Scientist: The target is Replication factor A protein 3 from Cafeteria roenbergensis, and the binder is a 94-residue minibinder.

Target sequence: MAASGASSGDAAMPAVPRVNGAMLAGHQGKLVTLVGKITSVSGSTLTLEASDSESVTVHLLSDSALASGERPTDFVEIIGMVAEDGSVREQLAAFLPTGGTPFDLATYNEVVCLAADKFAPLFRD

Starting design: MSKKEEEEKILEELRKELKEVIEDLKKIEEMSDESSEDLLEALIKLLKKANKYISRAIRFAKTFNDEEIYDLFYVFFQLYMQAMKTFLEIMKKQ

Computed backbone of the complex, before any changes:
């Protein structure tokens, strides 16, 4: 009911498109979701191996979940803004627990590609 | 509403959303004899819904810094990957 307006969760928020590294150039100035493997961390900068193996520079927030002292896995999800230089500026991030097996980036990438090309009309809102 | 009350409401909503995704995935598994087109459309609808719930879960997990919300995010993501794998299996049968 509209009267309660109590849904603080904003269920109407649009889904942020899931992309791989090669797709970033087409999304400059837009929010994207990247999944990948951390390859290095230096200060507030993180290097991510995206699902297509492309290397992506991510600029972390000062309060990033990825900047904590604990690092339970190398696999992460990042929602961020694509900059003109191809880097991504974190808005939100989380570690992806793998349950003892490596995260299947190859499967993830295949679906990302299909959703962006062959099945794009069905994935579009 | 206190922050603790707001968090508990959000947890309840996320648990309900998780149950919905689980039930949707079970229904899709029961459609194994349906046409590939119908299965793919159902899976795409599920992927879009689950993606929205994943986005909600990760935002709330950070806001409340609550392990239970992170656990819900992880389960949503596992189900999302299961749906992705099923989608690819159907695609490769065509």
């Amino acid at each position: 009911m509209a009267a309660s307006g109590a849904s603080s969760g904003d269920a109407a928020m649009p889904a942020v498109p899931r992309v791989n590294g090669a797709m970033l150039a087409g999304h400059q100035g837009k929010l994207v979701t990247l999944v990948g493997k951390i390859t290095s961390v230096s200060g507030s900068t993180l290097t991510l191996e995206a699902s297509d193996s492309e290397s992506v520079t991510v600029h972390l927030l000062s309060d990033s979940a990825l900047a904590s002292g604990e690092r339970p896995t190398d696999f992460v999800e990042i929602i961020g803004m694509v900059a003109e230089d191809g880097s991504v500026r974190e808005q939100l991030a989380a570690f992806l627990p793998t349950g003892g097996t490596p995260f299947d980036l190859a499967t993830y990438n295949e679906v990302v590609c299909l959703a962006a090309d062959k099945f794009a009309p069905l994935f579009r809102d | 509403m206190s922050k603790k009350e707001e968090e508990e409401k959000i947890l309840e909503e996320l648990r309900k959303e998780l149950k919905e995704v689980i039930e949707d995935l079970k229904k899709i598994e029961e459609m194994s004899d349906e046409s590939s087109e119908d299965l793919l459309e159902a899976l795409i609808k599920l992927l879009k819904k689950a993606n929205k719930y994943i986005s909600r879960a990760i935002r709330f997990a950070k806001t409340f810094n609550d392990e239970e919300i992170y656990d819900l995010f992880y389960v949503f993501f596992q189900l999302y990957m299961q749906a992705m794998k099923t989608f690819l299996e159907i695609m490769k049968k065509q």

How does the binder sit?

Colleague: Every structure and effect on binding here is computed rather than measured. The binder uses its second and third helices. Along helix 2, L40, I44 and L47 cover a hydrophobic patch formed by target F119, L122 and F123, while I58 lies against a target strand. Helix 3 runs from target A94 and L96 across the target helix bearing Y108 and V111. Each step mutates the parent sequence, meaning the best design so far.

Scientist: What does K48→P do?

Colleague: Binder K48 hydrogen-bonds to the backbone of target L122 and R124, rests against F123 and forms a salt bridge with D125. The mutant is predicted to bind far worse, and no reliable pose emerges. Proline cannot supply those polar interactions and probably distorts helix 2 as well.

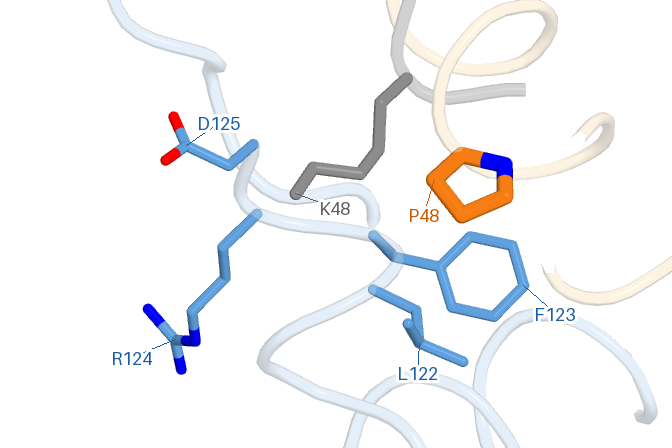
K48→P, with the old side chain gray, the new one orange, and target L122, F123, R124 and D125 blue. These views use one predicted model apiece and draw its polar contacts as dashes; the text follows the consensus of the predictions, so the two can differ.

Scientist: And K48→W, replacing the same lysine?

Colleague: That too is far less likely to bind, by the model, with no trustworthy placement. Tryptophan suits a helix better than proline, but it lacks the charge and may be too bulky here.

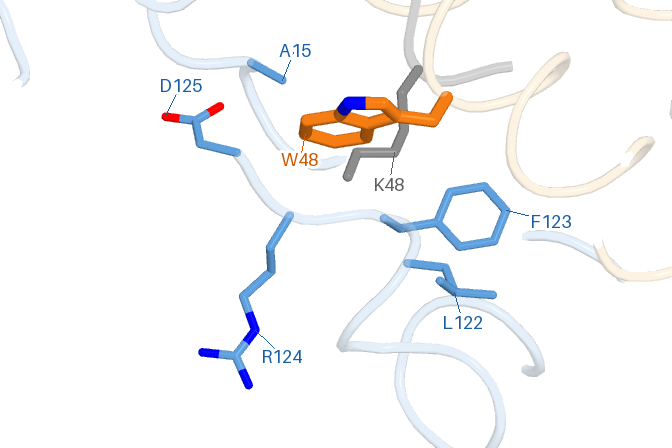
K48→W beside target L122, F123, R124 and D125.

Scientist: What about I44→T?

Colleague: Binder I44 nestles against target F119, L122 and F123. The mutation is expected to reduce affinity sharply, and the binder's position becomes uncertain. A small, polar threonine probably covers this greasy patch poorly.

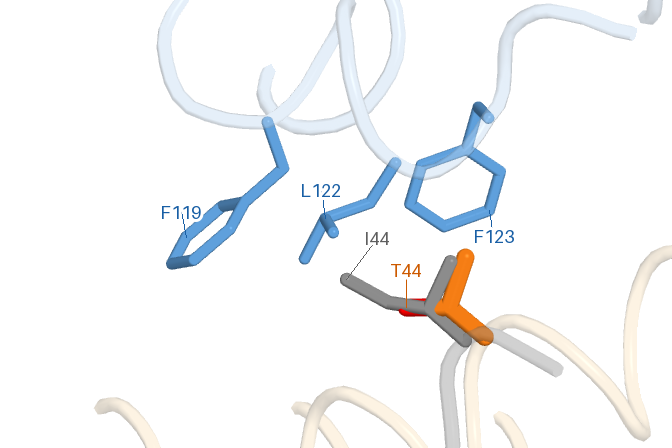
I44→T with target F119, L122 and F123.

Scientist: How does I58→L fare?

Colleague: Binder I58 touches target L92, A93 and A94. The leucine version is predicted to bind better and becomes the parent sequence. L58 exchanges target A94 for I79, and binder Y70 picks up A94. Moving the side chain's branch outward seems to improve the fit against these strands.

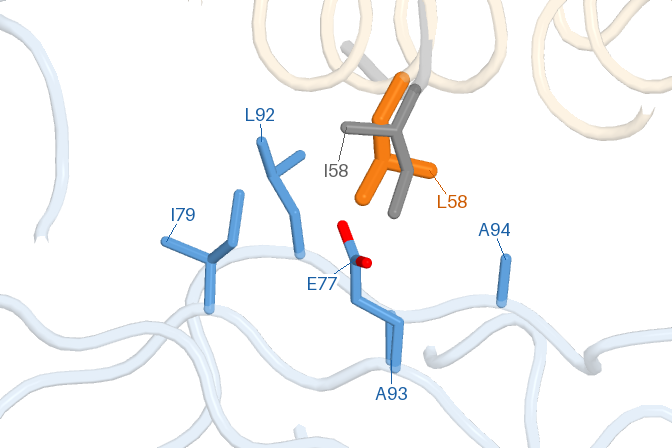
I58→L among target I79, L92, A93 and A94.

Scientist: What happens with E29→K?

Colleague: Binder E29, on helix 1, has no lasting contact with the target. Predicted affinity is about the same, so the parent sequence stays. K29 makes no steady contact either, which probably explains the indifference to charge, although binder Y74 gains a hydrogen bond to the backbone of target P97.

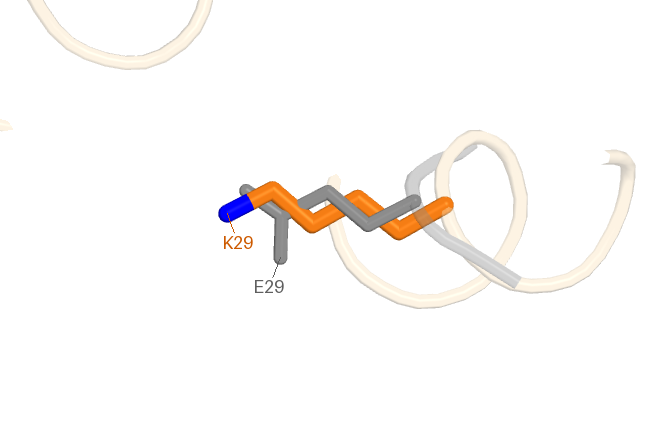
E29→K, with no target residue near enough to draw.

Scientist: And L47→H/Y70→L/F77→L together?

Colleague: Binder L47 meets target F123, Y70 meets A94, and F77 meets V35, L96 and F103. The combination is inferior by the score. The pose shifts: H47 keeps target F123, L70 moves to P97, and L77 loses V35. Other binder residues gain contacts, but N51 loses a hydrogen bond to the target backbone, and L58 and F73 slip off target A93 and A94. Looser packing on that strand may matter, though no single mutation can be blamed.

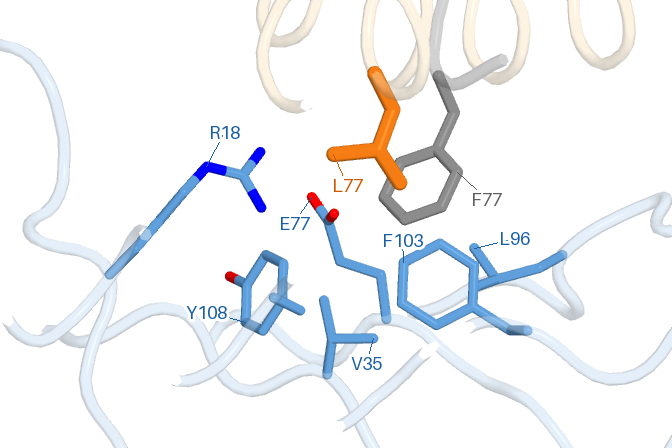
F77→L with target V35, E77, L96 and F103.

Scientist: What does M81→Q change?

Colleague: Binder M81 lies against target F103 and Y108. The mutant is about as likely to bind, by the model, and is not kept. Q81 retains only F103, and a few neighboring contacts fall away. The contacts do not explain why this costs so little.

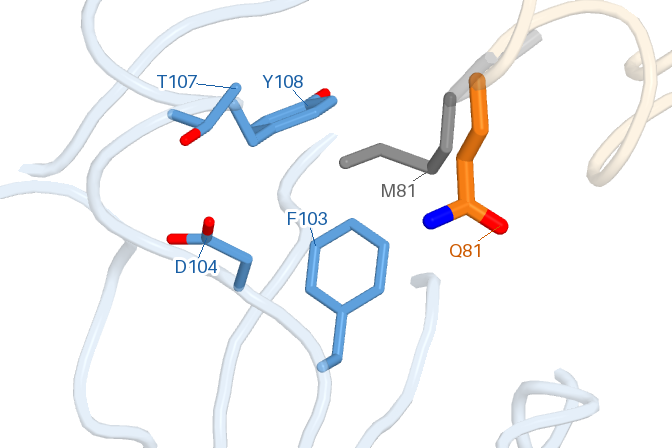
M81→Q near target F103, D104, T107 and Y108.

Scientist: And L88→T, farther along helix 3?

Colleague: Binder L88 touches target T107, E110 and V111. Expected affinity is essentially unchanged, and leucine stays. T88 reaches only E110, suggesting that the rest of this packing contributes little.

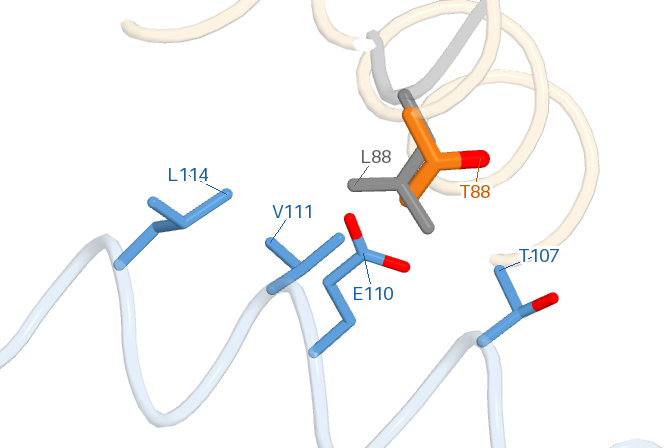
L88→T facing target T107, E110, V111 and L114.

Scientist: What comes of E6→G/L58→F/Y80→H?

Colleague: Binder E6 has no stable partner, L58 contacts target I79, L92 and A93, and Y80 leans on target R18. This step is predicted to bind far worse. F58 adds target E77 and A94, but binder Y70 loses A94, binder F77 loses V35, and H80 only grazes R18. G6 remains out of contact. The phenylalanine may crowd its neighbors and glycine may loosen helix 1, but their effects cannot be separated.

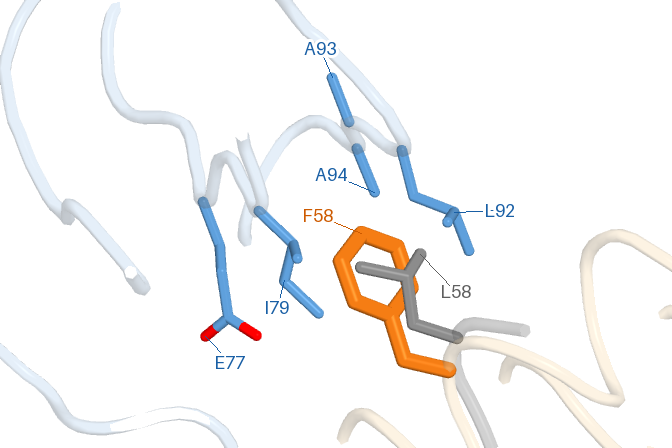
L58→F with target E77, I79, L92, A93 and A94.

Scientist: What about K48→M?

Colleague: This replaces the binder lysine that bonds to the target backbone and pairs with D125. It is expected to reduce affinity, though less drastically than proline or tryptophan. M48 rests against target F123 and D125 without the hydrogen bonds or salt bridge. Because methionine has a similar shape, the loss points to lysine's charged tip as important.

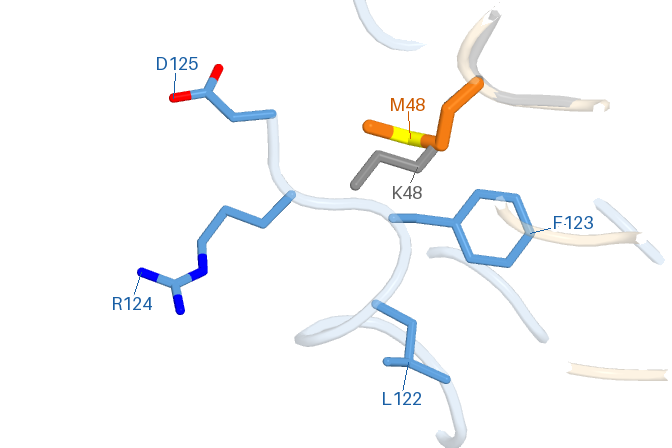
K48→M alongside target L122, F123, R124 and D125.

Scientist: How does L40→N/L47→F/M84→V compare?

Colleague: Binder L40 covers target F119, L47 covers F123, and M84 spans Y108 and V111. The trio is far inferior by the score. N40 stays on F119, F47 adds V111, and V84 trades Y108 for T107, leaving binder Y80 to touch Y108. A polar amide on an aromatic patch could hurt, as could a short, branched valine in a helix, but neither is tested alone.

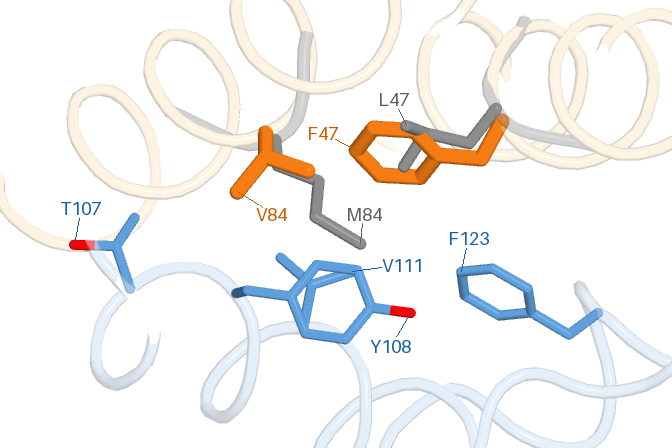
M84→V/L47→F with target T107, Y108, V111 and F123.

Scientist: And I44→M/F77→V/M81→S?

Colleague: Binder I44 sits on the patch around target F119, while F77 and M81 share target F103. The variant is much less likely to bind, by the model. M44 adds target A115, but V77 touches only L96 and P97, and S81 scarcely reaches F103. Binder L47 also loses target F123, and K48 its bond to R124. Uncovering F103 and disturbing the helix 2 contacts may both contribute.

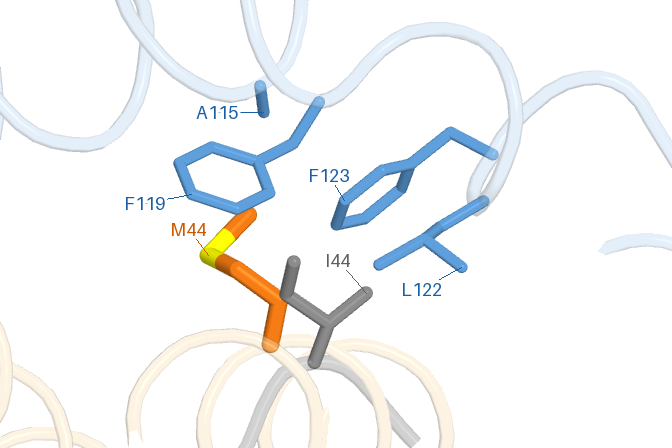
I44→M against target A115, F119, L122 and F123.

Scientist: What does F77→H do by itself?

Colleague: Binder F77 contacts target V35, L96 and F103. Histidine is expected to enhance affinity, and it joins L58 in the parent sequence. H77 gives up V35, keeps L96 and F103, and hydrogen-bonds to the target's E77. Binder M81 also gains target T107. The site apparently suits a ring that can both pack and offer a polar partner to the nearby carboxylate, which leucine and valine cannot do.

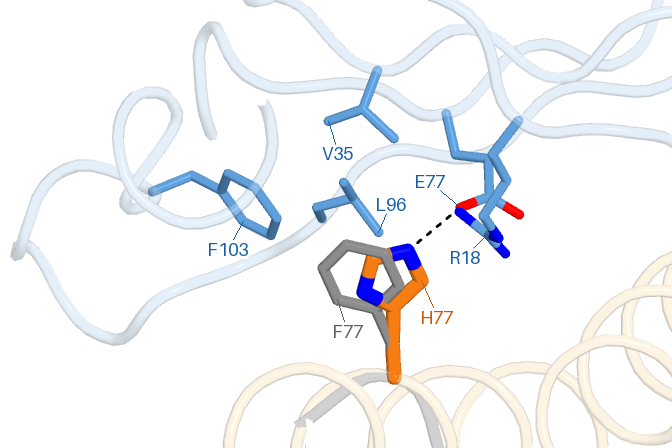
F77→H amid target R18, V35, E77, L96 and F103.

Scientist: What about R59→Y?

Colleague: In the parent sequence, binder R59 touches target M13 and L92 and hydrogen-bonds to Q91. The two designs are level by the score, so arginine remains. Y59 loses the hydrogen bond and adds target A12, possibly an even exchange.

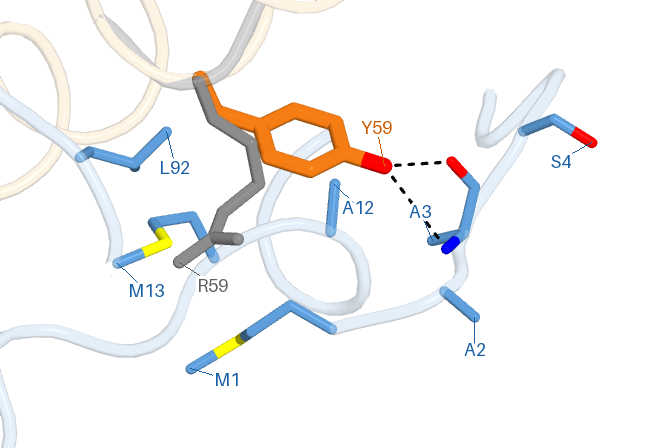
R59→Y near target A12, M13 and L92.

Scientist: How about L40→Y/I44→W/Y74→L?

Colleague: Binder L40 and I44 share target F119, I44 also meets L122 and F123, and Y74 rests on P97. This set is predicted to bind much worse. Y40 keeps F119 and L74 adds target L96, but W44 leaves L122 and F123 for A115. Binder K48 loses its bond to target R124, and L58 loses I79. The large rings may not fit the patch, though that is an inference from combined mutations.

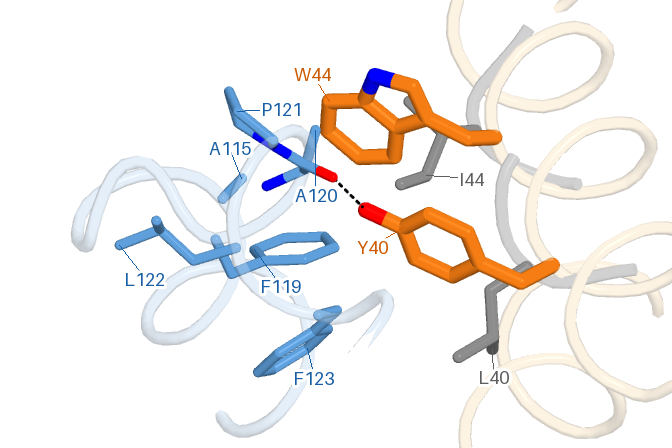
I44→W/L40→Y with target A115, F119, L122 and F123.

Scientist: And Y74→G/Q78→P/Y80→L?

Colleague: Binder Y74 contacts target P97, Y80 contacts R18, and Q78 has no consistent partner. Predicted binding is about the same, and the parent sequence is retained. G74 and L80 merely brush their partners, P78 has none, and binder H77 loses target F103 while Y70 gains A65. Both replaced tyrosines seem dispensable. Glycine and proline usually destabilize helices, and the contacts do not explain their tolerance here.

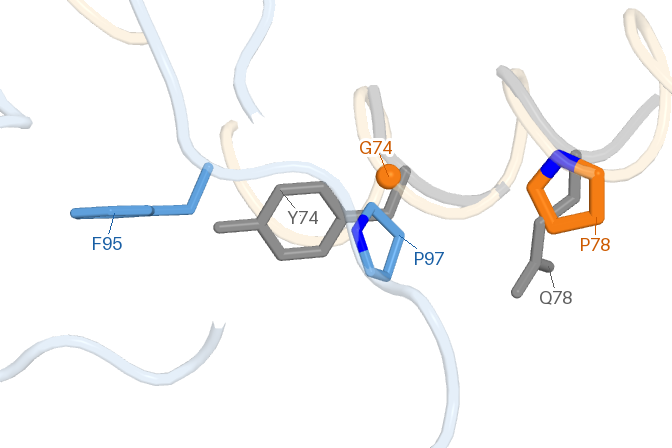
Y74→G/Q78→P beside target F95 and P97.

Scientist: What follows from N51→S/R56→N/M91→Y?

Colleague: Binder N51 hydrogen-bonds to target R18 and the backbone of V16, R56 has no steady contact, and M91 touches target K118 and F119. The result is superior by the score, so all three enter the parent sequence. S51 keeps only the bond to R18, N56 skims target S8 and M13, and Y91 adds target L114. Binder R59 loses its bond to Q91. Tyrosine's broader coverage beside F119 is a plausible benefit, but the credit belongs to the set.

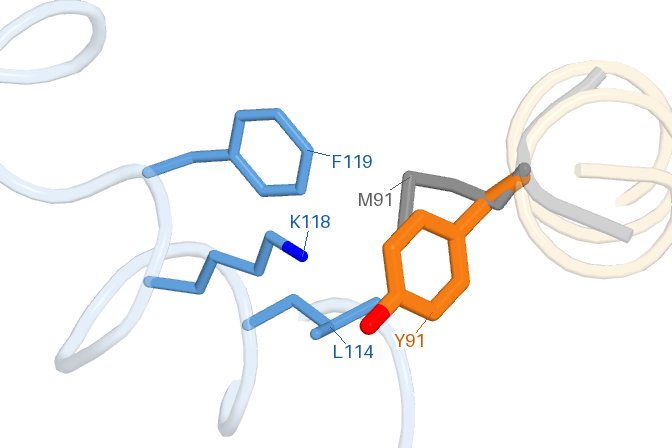
M91→Y with target L114, K118 and F119.

Scientist: What does K62→H do?

Colleague: Binder K62 forms a salt bridge with target D63 and touches L92. No real change in affinity is expected, and lysine is retained. H62 keeps L92 without the salt bridge, and binder Y70 loses target A94. This charge pair seems to matter less than the polar contacts of binder K48.

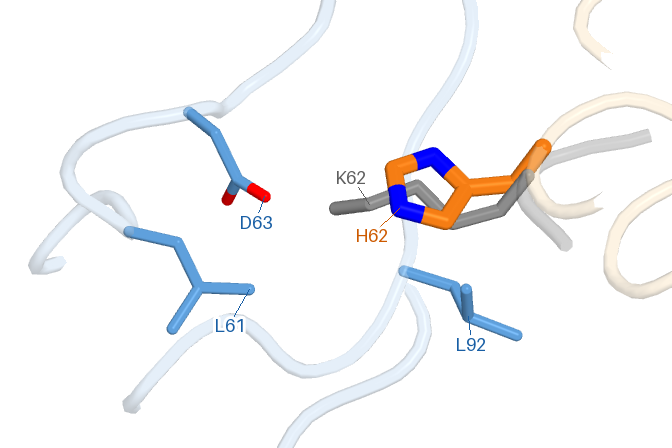
K62→H near target L61, D63 and L92.

Scientist: And R59→Y in this parent sequence?

Colleague: Binder R59 now only grazes target M13 and L92. Again the mutant is about equally likely to bind, by the model, and is not adopted. Y59 settles against both, while binder S55 touches M13 and N56 bonds to its backbone. That part of the target may be too flexible for extra contacts to count for much.

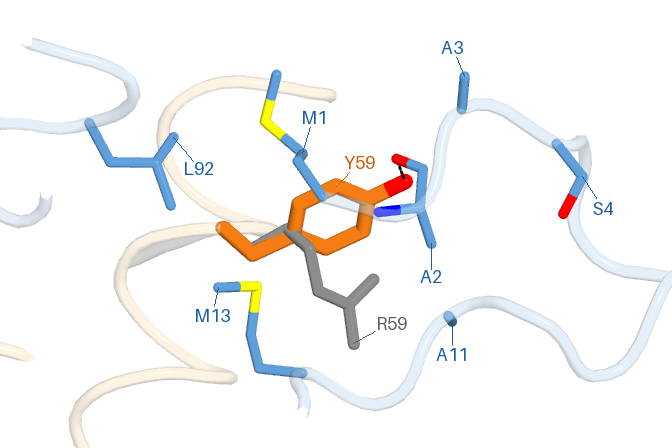
R59→Y beside target A11, M13 and L92.

Scientist: Which design is best overall?

Colleague: The one carrying N51→S/R56→N/I58→L/F77→H/M91→Y. It is predicted to bind far better than the starting design, with a confidently modelled interface.

Final design: MSKKEEEEKILEELRKELKEVIEDLKKIEEMSDESSEDLLEALIKLLKKASKYISNALRFAKTFNDEEIYDLFYVFHQLYMQAMKTFLEIYKKQ

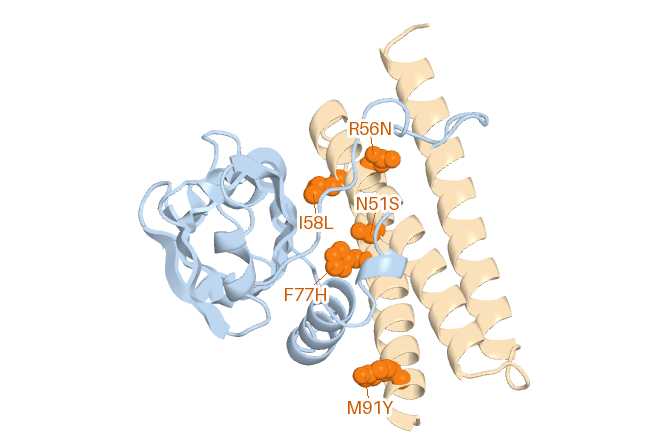
The final complex, with the target pale blue, the binder pale orange and side chains that differ from the start as orange spheres.

Scientist: So what does this target want from a binder?

Colleague: On helix 2, the predictions favor medium-sized aliphatic side chains over target F119, L122 and F123. The evidence is clearest for binder I44, since L40 and L47 change only in combinations. They also favor lysine at 48, where it can reach both the target backbone and D125, and leucine at 58 against the strand carrying target L92.

On helix 3, they favor histidine at 77, which combines packing with a hydrogen bond to target E77. Binder M84 and F87 cover the surface around target V111, though neither is tested alone, and Y91 is favored in company with S51 and N56. Binder positions 29, 59, 62, 74, 78, 80, 81 and 88 each tolerate at least one substitution without a predicted gain.

The predictions argue against removing the charge at binder position 48 or putting a small polar residue at 44. More tentatively, they disfavor large aromatics at 40, 44, 47 or 58, and aliphatic replacements for the ring at 77. Added contacts alone do not reliably improve predicted binding, so the better guide is whether a side chain suits its site while preserving its neighbors' interactions.